User: The target is peptide methionine sulfoxide reductase from Flavobacteriaceae.

Target sequence: MMLPYLNSIPEGFCKGFYNKTPYRITKQIFNKGKSGKIFAEASDGSDFISLNYYITKRGFLLKPCEMASEKVVHFLRNITLCNETLSRENHLQK

Starting nanobody, numbered sequentially along the chain: QVQLVESGGGLVQPGRSLRLSCAASGYTISSRTLAWYRQAPGKQRELVASILIDGYLIYADSVKGRFTISRDNGKNTVYLQMNSLKPEDTAVYYCNVGGGRYWGQGTQVTVSS

Predicted complex (target, then binder):
């Protein structure tokens, strides 16, 4: 269920919104796409998100970094990525 | 300077209630993620309850229906109402604001006969 939300986030840097708060989002991909790391930080310092994920033969594993899985899932389901900055081209946003 | 001061911990019998408070100074809690964590001896710190920046509430399964996180923005204070306390709730409880940015010193809660 969560894999489509993770796949919607481009590798590298992008911006998005959660509860009208801008977030800076970084995604790194490892092991030919079988694992990754996402870090998202609210621009006003109100919160941040940090997680690793793994795609294994037995299924998908979400490993938040010192935060509740429900917090990370809620964030991923409710973030809106910037259309003009979607993908790896957010520096072209003016 | 940011300070989070927890209070309300203590020794109580099973089935009793406690209310923890976390007063913030030098830092406004409105529009920020708020959380209570706890750590029992020999265990990793675990989330108890949180209010996310959009108001979404999270509770650990072990405390659902018994604990309530809340805030009073006017008093710049976060609360944890703990009802029907059990011995397994014994821990040091920590207030956390800003997603892990600021932590309180912790307050001991002991539930014992």
């Amino acid at each position: 269920m969560m894999l489509p939300y993770l796949n919607s986030i481009p590798e590298g840097f992008c911006k998005g919104f959660y509860n009208k708060t801008p977030y800076r989002i970084t995604k790194q991909i490892f092991n030919k796409g079988k694992s990754g790391k996402i870090f998202a930080e609210a621009s006003d310092g109100s919160d941040f998100i940090s997680l690793n994920y793994y795609i294994t033969k037995r299924g998908f594993l979400l490993k938040p970094c010192e935060m509740a899985s429900e917090k990370v899932v809620h964030f991923l389901r409710n973030i809106t990525l910037c259309n003009e900055t979607l993908s790896r081209e957010n520096h072209l946003q003016k | 300077q940011v300070q989070l001061v927890e209070s309300g911990g203590g020794l109580v019998q099973p089935g009793r209630s406690l209310r923890l408070s976390c007063a913030a100074s030098g830092y406004t809690i409105s529009s920020r993620t708020l959380a209570w964590y706890r750590q029992a001896p020999g265990k990793q710190r675990e989330l108890v309850a949180s209010i996310l920046i959009d108001g979404y509430l999270i509770y650990a399964d072990s405390v659902k229906g018994r604990f309530t996180i809340s805030r009073d923005n006017g008093k710049n204070t976060v609360y944890l109402q703990m009802n029907s306390l059990k011995p397994e709730d014994t821990a040091v409880y920590y207030c956390n604001v800003g997603g892990g940015r600021y932590w309180g010193q912790g307050t001991q809660v002991t539930v014992s006969s």

Advisor: All structures and binding outcomes discussed here are computer predictions rather than measurements.

User: What does S31→G + G100→L do to the binder?

Advisor: S31 in CDR1 only grazes target S46, and G100 in CDR3 grazes target F48. The variant ranks higher and becomes the parent sequence. G31 stays marginal, while L100 packs against target F48, E66 and M67, and binder R45 gains a salt bridge to target E66. Leucine covering a partly hydrophobic patch is the likely benefit, though neither replacement is tested alone.

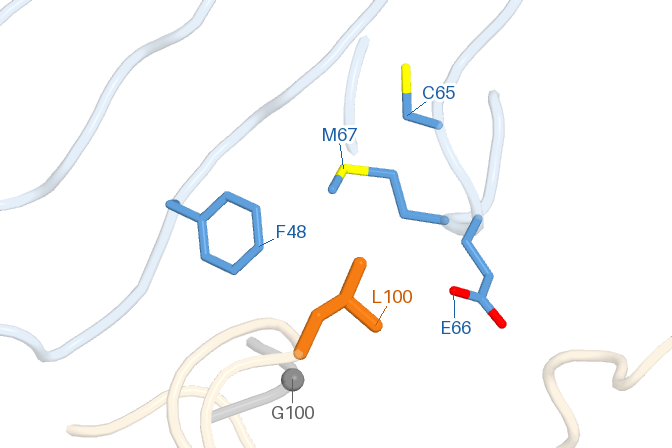
G100→L beside target F48, E66 and M67, with the old side chain gray, the new one orange and target residues blue. Dashes in these pictures mark polar contacts in a single prediction; some don't hold up in repeat predictions, and the text doesn't count them.

User: What about R32→Y + I53→R?

Advisor: R32 hydrogen-bonds to the backbone of target D44 and rests on S46. I53 in CDR2 lies against target Y18, N19, Y23 and S46, its backbone bonding to N19. This pair ranks lower and is dropped. Y32 contacts target G45 and S46, while R53 hydrogen-bonds to target T21, S46 and the Y18 backbone. Those gains may not repay the lost aromatic packing and hydrogen bonds, including one from binder Y27 to target G45.

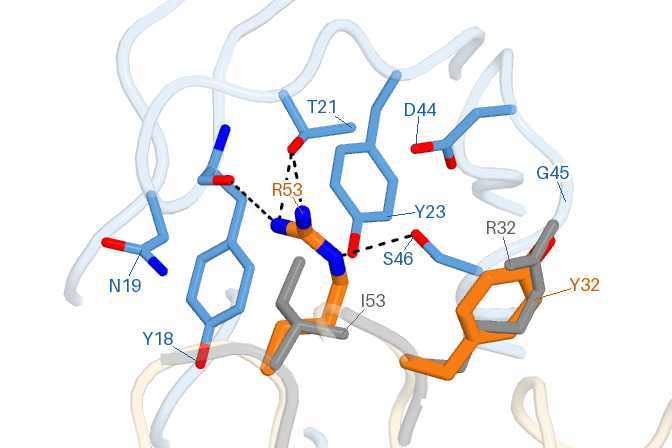
R32→Y + I53→R near target Y18, T21, Y23 and S46.

User: How does G98→A fare?

Advisor: G98 in CDR3 skims target residues G45 to F48. Alanine ranks far lower, so glycine stays. No reliable complex is predicted, and the light original contacts do not explain why one methyl group costs so much in this parent sequence.

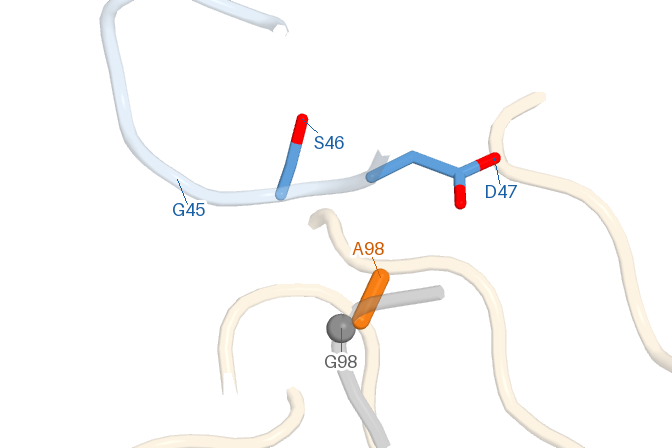
G98→A overlaid on the parent pose near target G45, S46 and D47.

User: And R32→Y + G55→D?

Advisor: R32 touches target D44 and S46, while G55 in CDR2 has no consistent partner. The pair ranks higher, and both replacements carry forward. Y32 keeps the hydrogen bond to target D44's backbone and lies against G45 and S46. Binder R101 replaces Y27 in bonding to target G45's backbone. The ring may suit this small-residue loop, but D55, despite lacking steady contacts, could contribute indirectly.

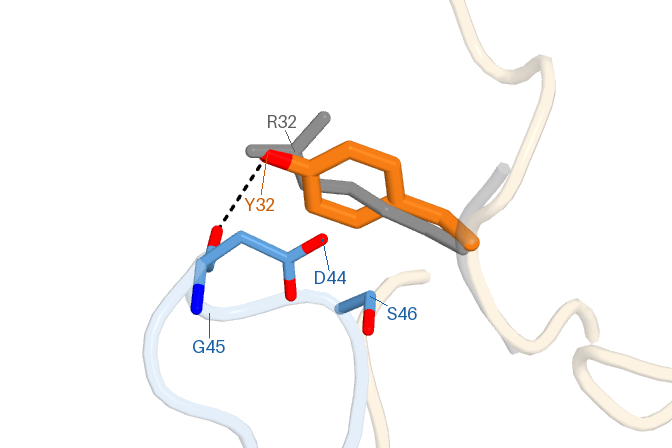
R32→Y beside target D44, G45 and S46.

User: What happens with L52→Y + Y56→H?

Advisor: In CDR2, L52 leans on target K71 and H74, while Y56 hydrogen-bonds to target E70 and packs against E70 and H74. The result ranks far lower, with no dependable pose, and is discarded. Tyrosine may crowd position 52, or the shorter histidine may miss target E70.

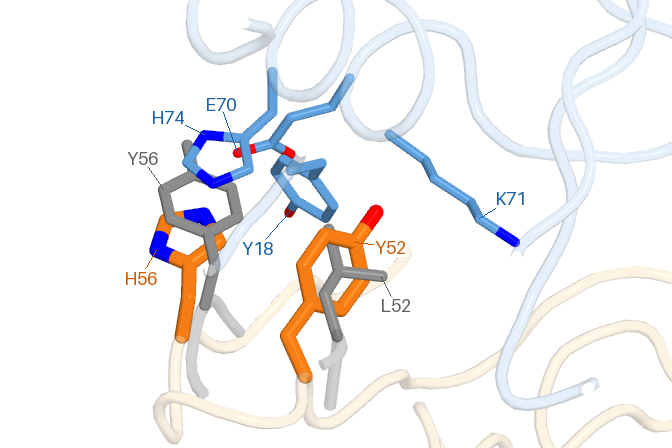
L52→Y + Y56→H overlaid on the parent pose near target E70, K71 and H74.

User: What does G99→R do?

Advisor: G99 in CDR3 brushes target S46, D47, F48 and K71. Arginine here ranks far lower and is not kept. The binder cannot be placed confidently, perhaps because a long, positive side chain fits poorly in a narrow space beside target K71.

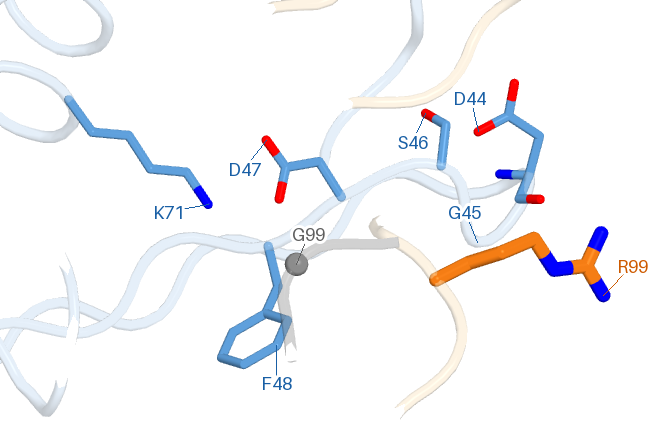
G99→R overlaid on the parent pose near target D47, F48 and K71.

User: How about I53→N + D54→S?

Advisor: I53 contacts target Y18, N19, Y23 and S46. D54 packs against target Y18, N19 and H74, hydrogen-bonding to Y18 and H74. Ranking higher, this variant is the new parent sequence. N53 hydrogen-bonds to target Y23 and S46, while S54 retains the Y18 bond and the packing against Y18 and N19. Compact, neutral polar groups plausibly suit this hydroxyl-rich patch, although the credit cannot be divided.

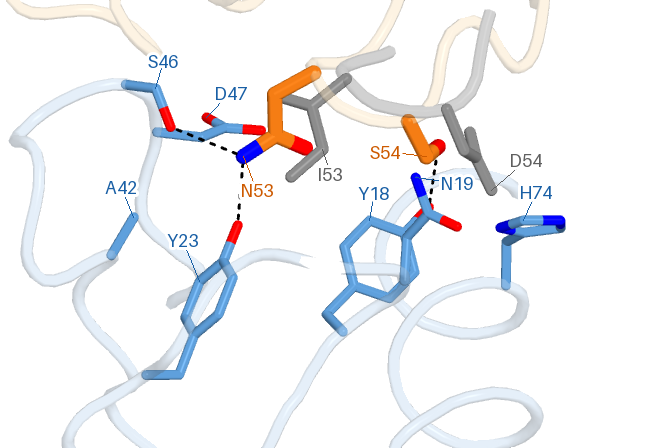
I53→N + D54→S among target Y18, N19, Y23, S46 and H74.

User: And S54→T?

Advisor: S54 hydrogen-bonds to target Y18 and sits against Y18 and N19. Threonine ranks far lower, so serine remains. T54 keeps the packing but loses the hydrogen bond, while binder N53 and I58 gain contacts with target D47 and A68, respectively. The extra methyl may turn the hydroxyl away from its partner or nudge the loop.

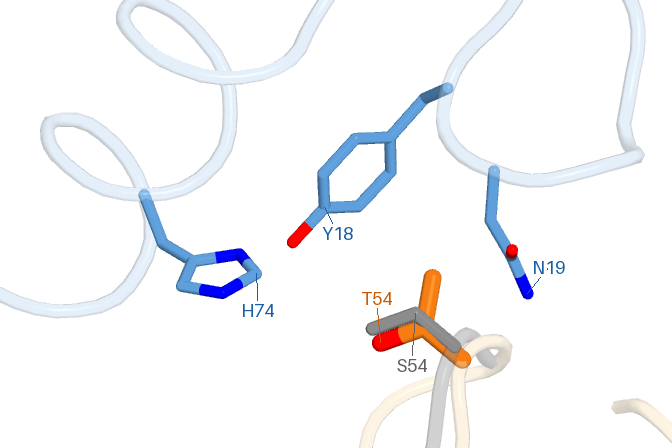
S54→T beside target Y18, N19 and H74.

User: What comes of Y56→K + R101→E?

Advisor: Y56 engages target E70 and H74. R101 in CDR3 forms a salt bridge with target E41 and rests on F48. The variant ranks far lower and is set aside, lacking a trustworthy structure. Glutamate would probably repel target E41, and lysine, though opposite in charge to target E70, cannot reproduce a ring's packing.

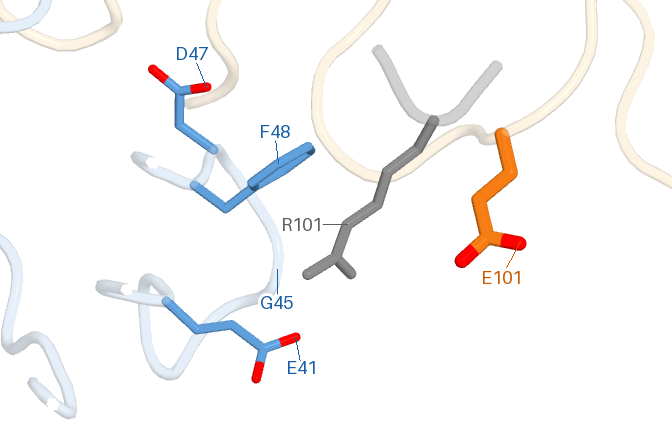
R101→E overlaid on the parent pose near target E41, D47 and F48.

User: What about L57→W + I58→N?

Advisor: In CDR2, L57 hardly reaches target E70, whereas I58 packs against E70 and K71. Together the replacements rank far lower, and neither is retained. The binding geometry is unresolved. Asparagine may be a poor partner for the hydrocarbon stems of those charged target residues, or tryptophan may be too bulky.

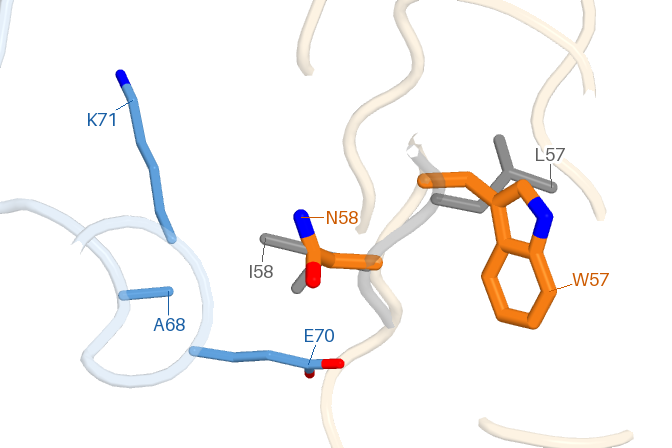
L57→W + I58→N overlaid on the parent pose near target A68, E70 and K71.

User: How does Y32→W compare?

Advisor: Y32 lies along target G45 and S46. With tryptophan the design ranks far lower, leaving the parent sequence unchanged. No convincing complex emerges, suggesting that the larger double ring fits this loop poorly.

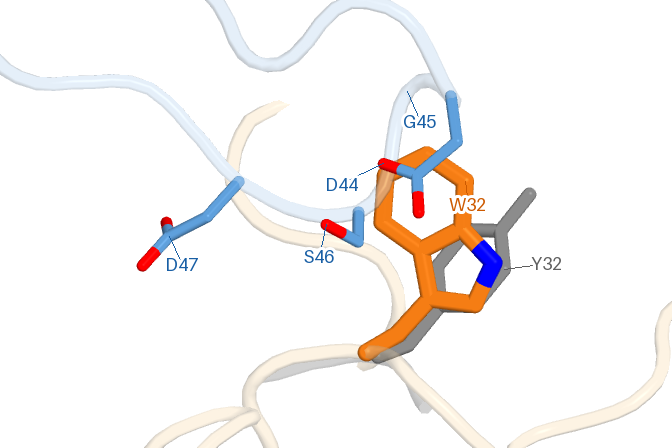
Y32→W overlaid on the parent pose near target G45 and S46.

User: And L52→P + G99→A?

Advisor: L52 now rests on target K71, and G99 lightly touches target S46, D47, F48 and K71. This combination ranks far lower, gives no reliable pose and is dropped. Proline could distort the backbone entering CDR2, or alanine could crowd position 99.

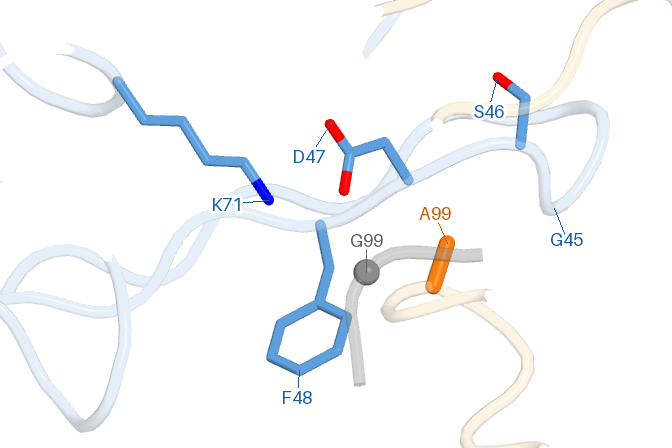
G99→A overlaid on the parent pose near target D47, F48 and K71.

User: What does G98→A do in the current parent sequence?

Advisor: G98 still skims target G45 to F48. This time alanine ranks higher and is kept. A98 grazes the same residues, so contacts do not explain the gain. Since the earlier attempt, the binder has acquired Y32, N53, S54 and D55, which may alter how the loops sit or how well they tolerate the methyl.

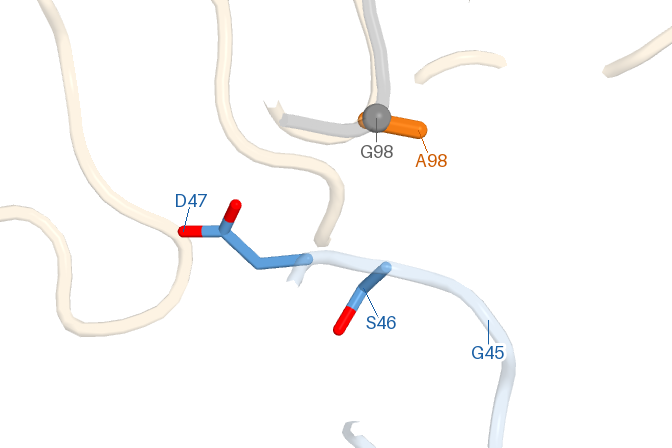
G98→A beside target G45, S46 and D47.

User: What happens with Y32→H + Y56→W?

Advisor: Y32 contacts target G45 and S46, while Y56 packs against target E70 and H74 and hydrogen-bonds to E70. The variant ranks far lower, so both tyrosines stay. Its placement is uncertain, but aromatic character alone seems insufficient at one or both sites, where ring size or the hydroxyl may matter.

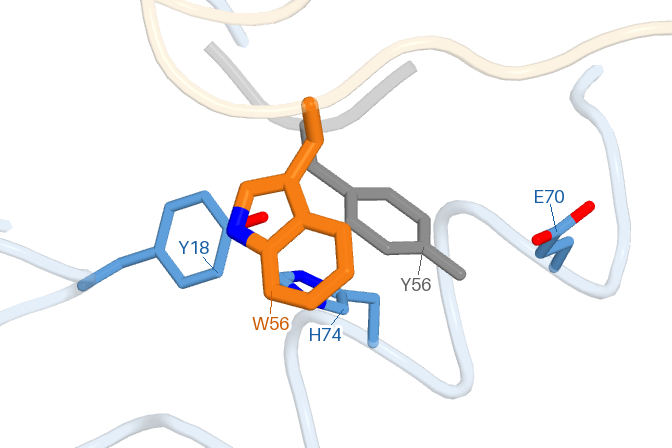
Y56→W overlaid on the parent pose near target Y18, E70 and H74.

User: How about T33→R + L100→E?

Advisor: T33 in CDR1 shares a backbone-to-backbone hydrogen bond with target S46 and both bonds to and packs against D47. L100 covers target F48 and E66. The pair ranks far lower and is discarded without a credible pose. Arginine may overfill threonine's place, while glutamate would bring negative charge beside target E66.

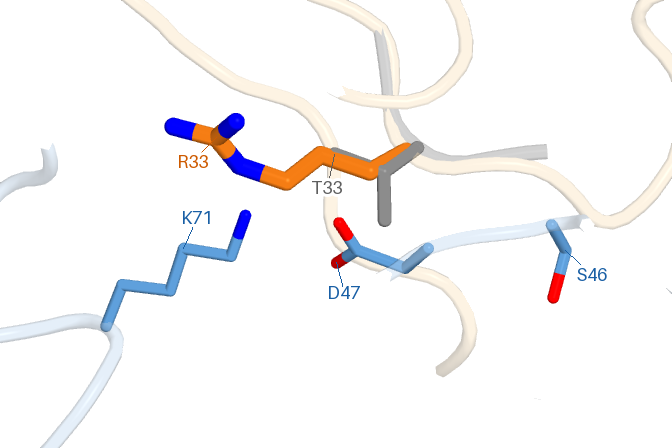
T33→R overlaid on the parent pose near target S46, D47 and K71.

User: And N53→D + Y56→R?

Advisor: N53 touches target Y18 and hydrogen-bonds to Y23 and S46, while Y56 meets target E70 and H74. This ranks far lower than the parent sequence, which stands. No complex is confidently predicted. Aspartate lacks asparagine's hydrogen-bond donor and adds charge near target D47, though losing the Y56 ring could equally be responsible.

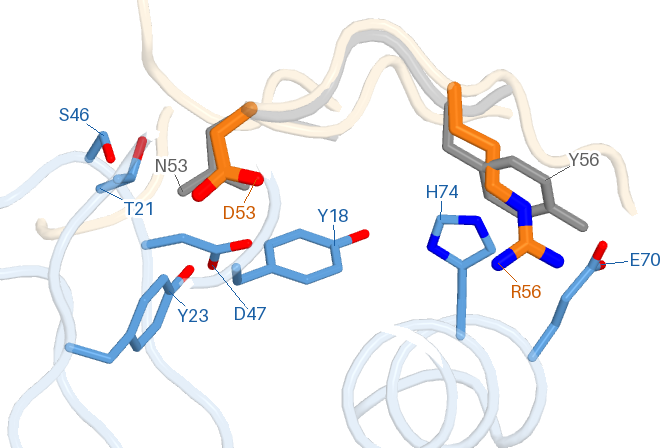
N53→D + Y56→R overlaid on the parent pose near target Y23, S46, D47 and E70.

User: What about N53→E + I58→L?

Advisor: N53 bonds to target Y23 and S46, and I58 lies against target E70 and K71. The variant ranks far lower and is not carried forward. With no dependable structure, plausible causes are glutamate's length and charge or leucine's different branching.

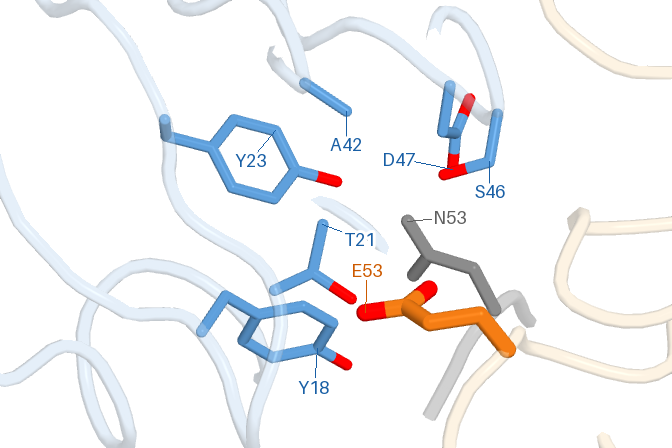
N53→E overlaid on the parent pose near target Y18, Y23, S46 and D47.

User: Which design ranks highest overall, and what does this target want from a binder?

Advisor: The best carries S31→G + R32→Y + I53→N + D54→S + G55→D + G98→A + G100→L. It ranks far higher than the start, with a confidently predicted interface.

Its sequence: QVQLVESGGGLVQPGRSLRLSCAASGYTISGYTLAWYRQAPGKQRELVASILNSDYLIYADSVKGRFTISRDNGKNTVYLQMNSLKPEDTAVYYCNVAGLRYWGQGTQVTVSS

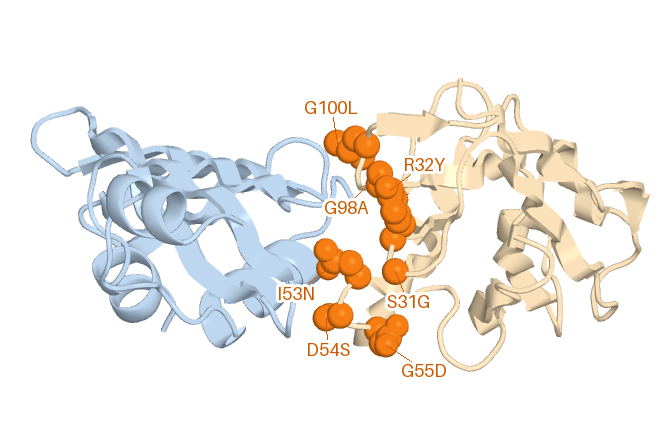
The final complex, with the target pale blue, the binder pale orange and side chains that differ from the start as orange spheres.

In CDR1, the predictions favor Y32 and a small, hydrogen-bonding T33 against the target's G45 to D47 loop. In CDR2, they favor compact, neutral N53 and S54 bonding to target Y23, S46 and Y18, with aliphatic L52 and I58 and the ring and hydroxyl of Y56 covering target E70, K71 and H74. In CDR3, they favor G99, whose backbone bonds to target D47, hydrophobic L100 on target F48, and positive R101 opposite target E41.

They disfavor extra bulk in the form of W32, T54 or R99. Variants that replace Y56 or put acidic residues at binder positions 53, 100 or 101 also rank far lower, although each carries a second replacement that could be to blame. Alanine at 98 is favored only in the later parent sequence, so it needs judging alongside the rest of the binder.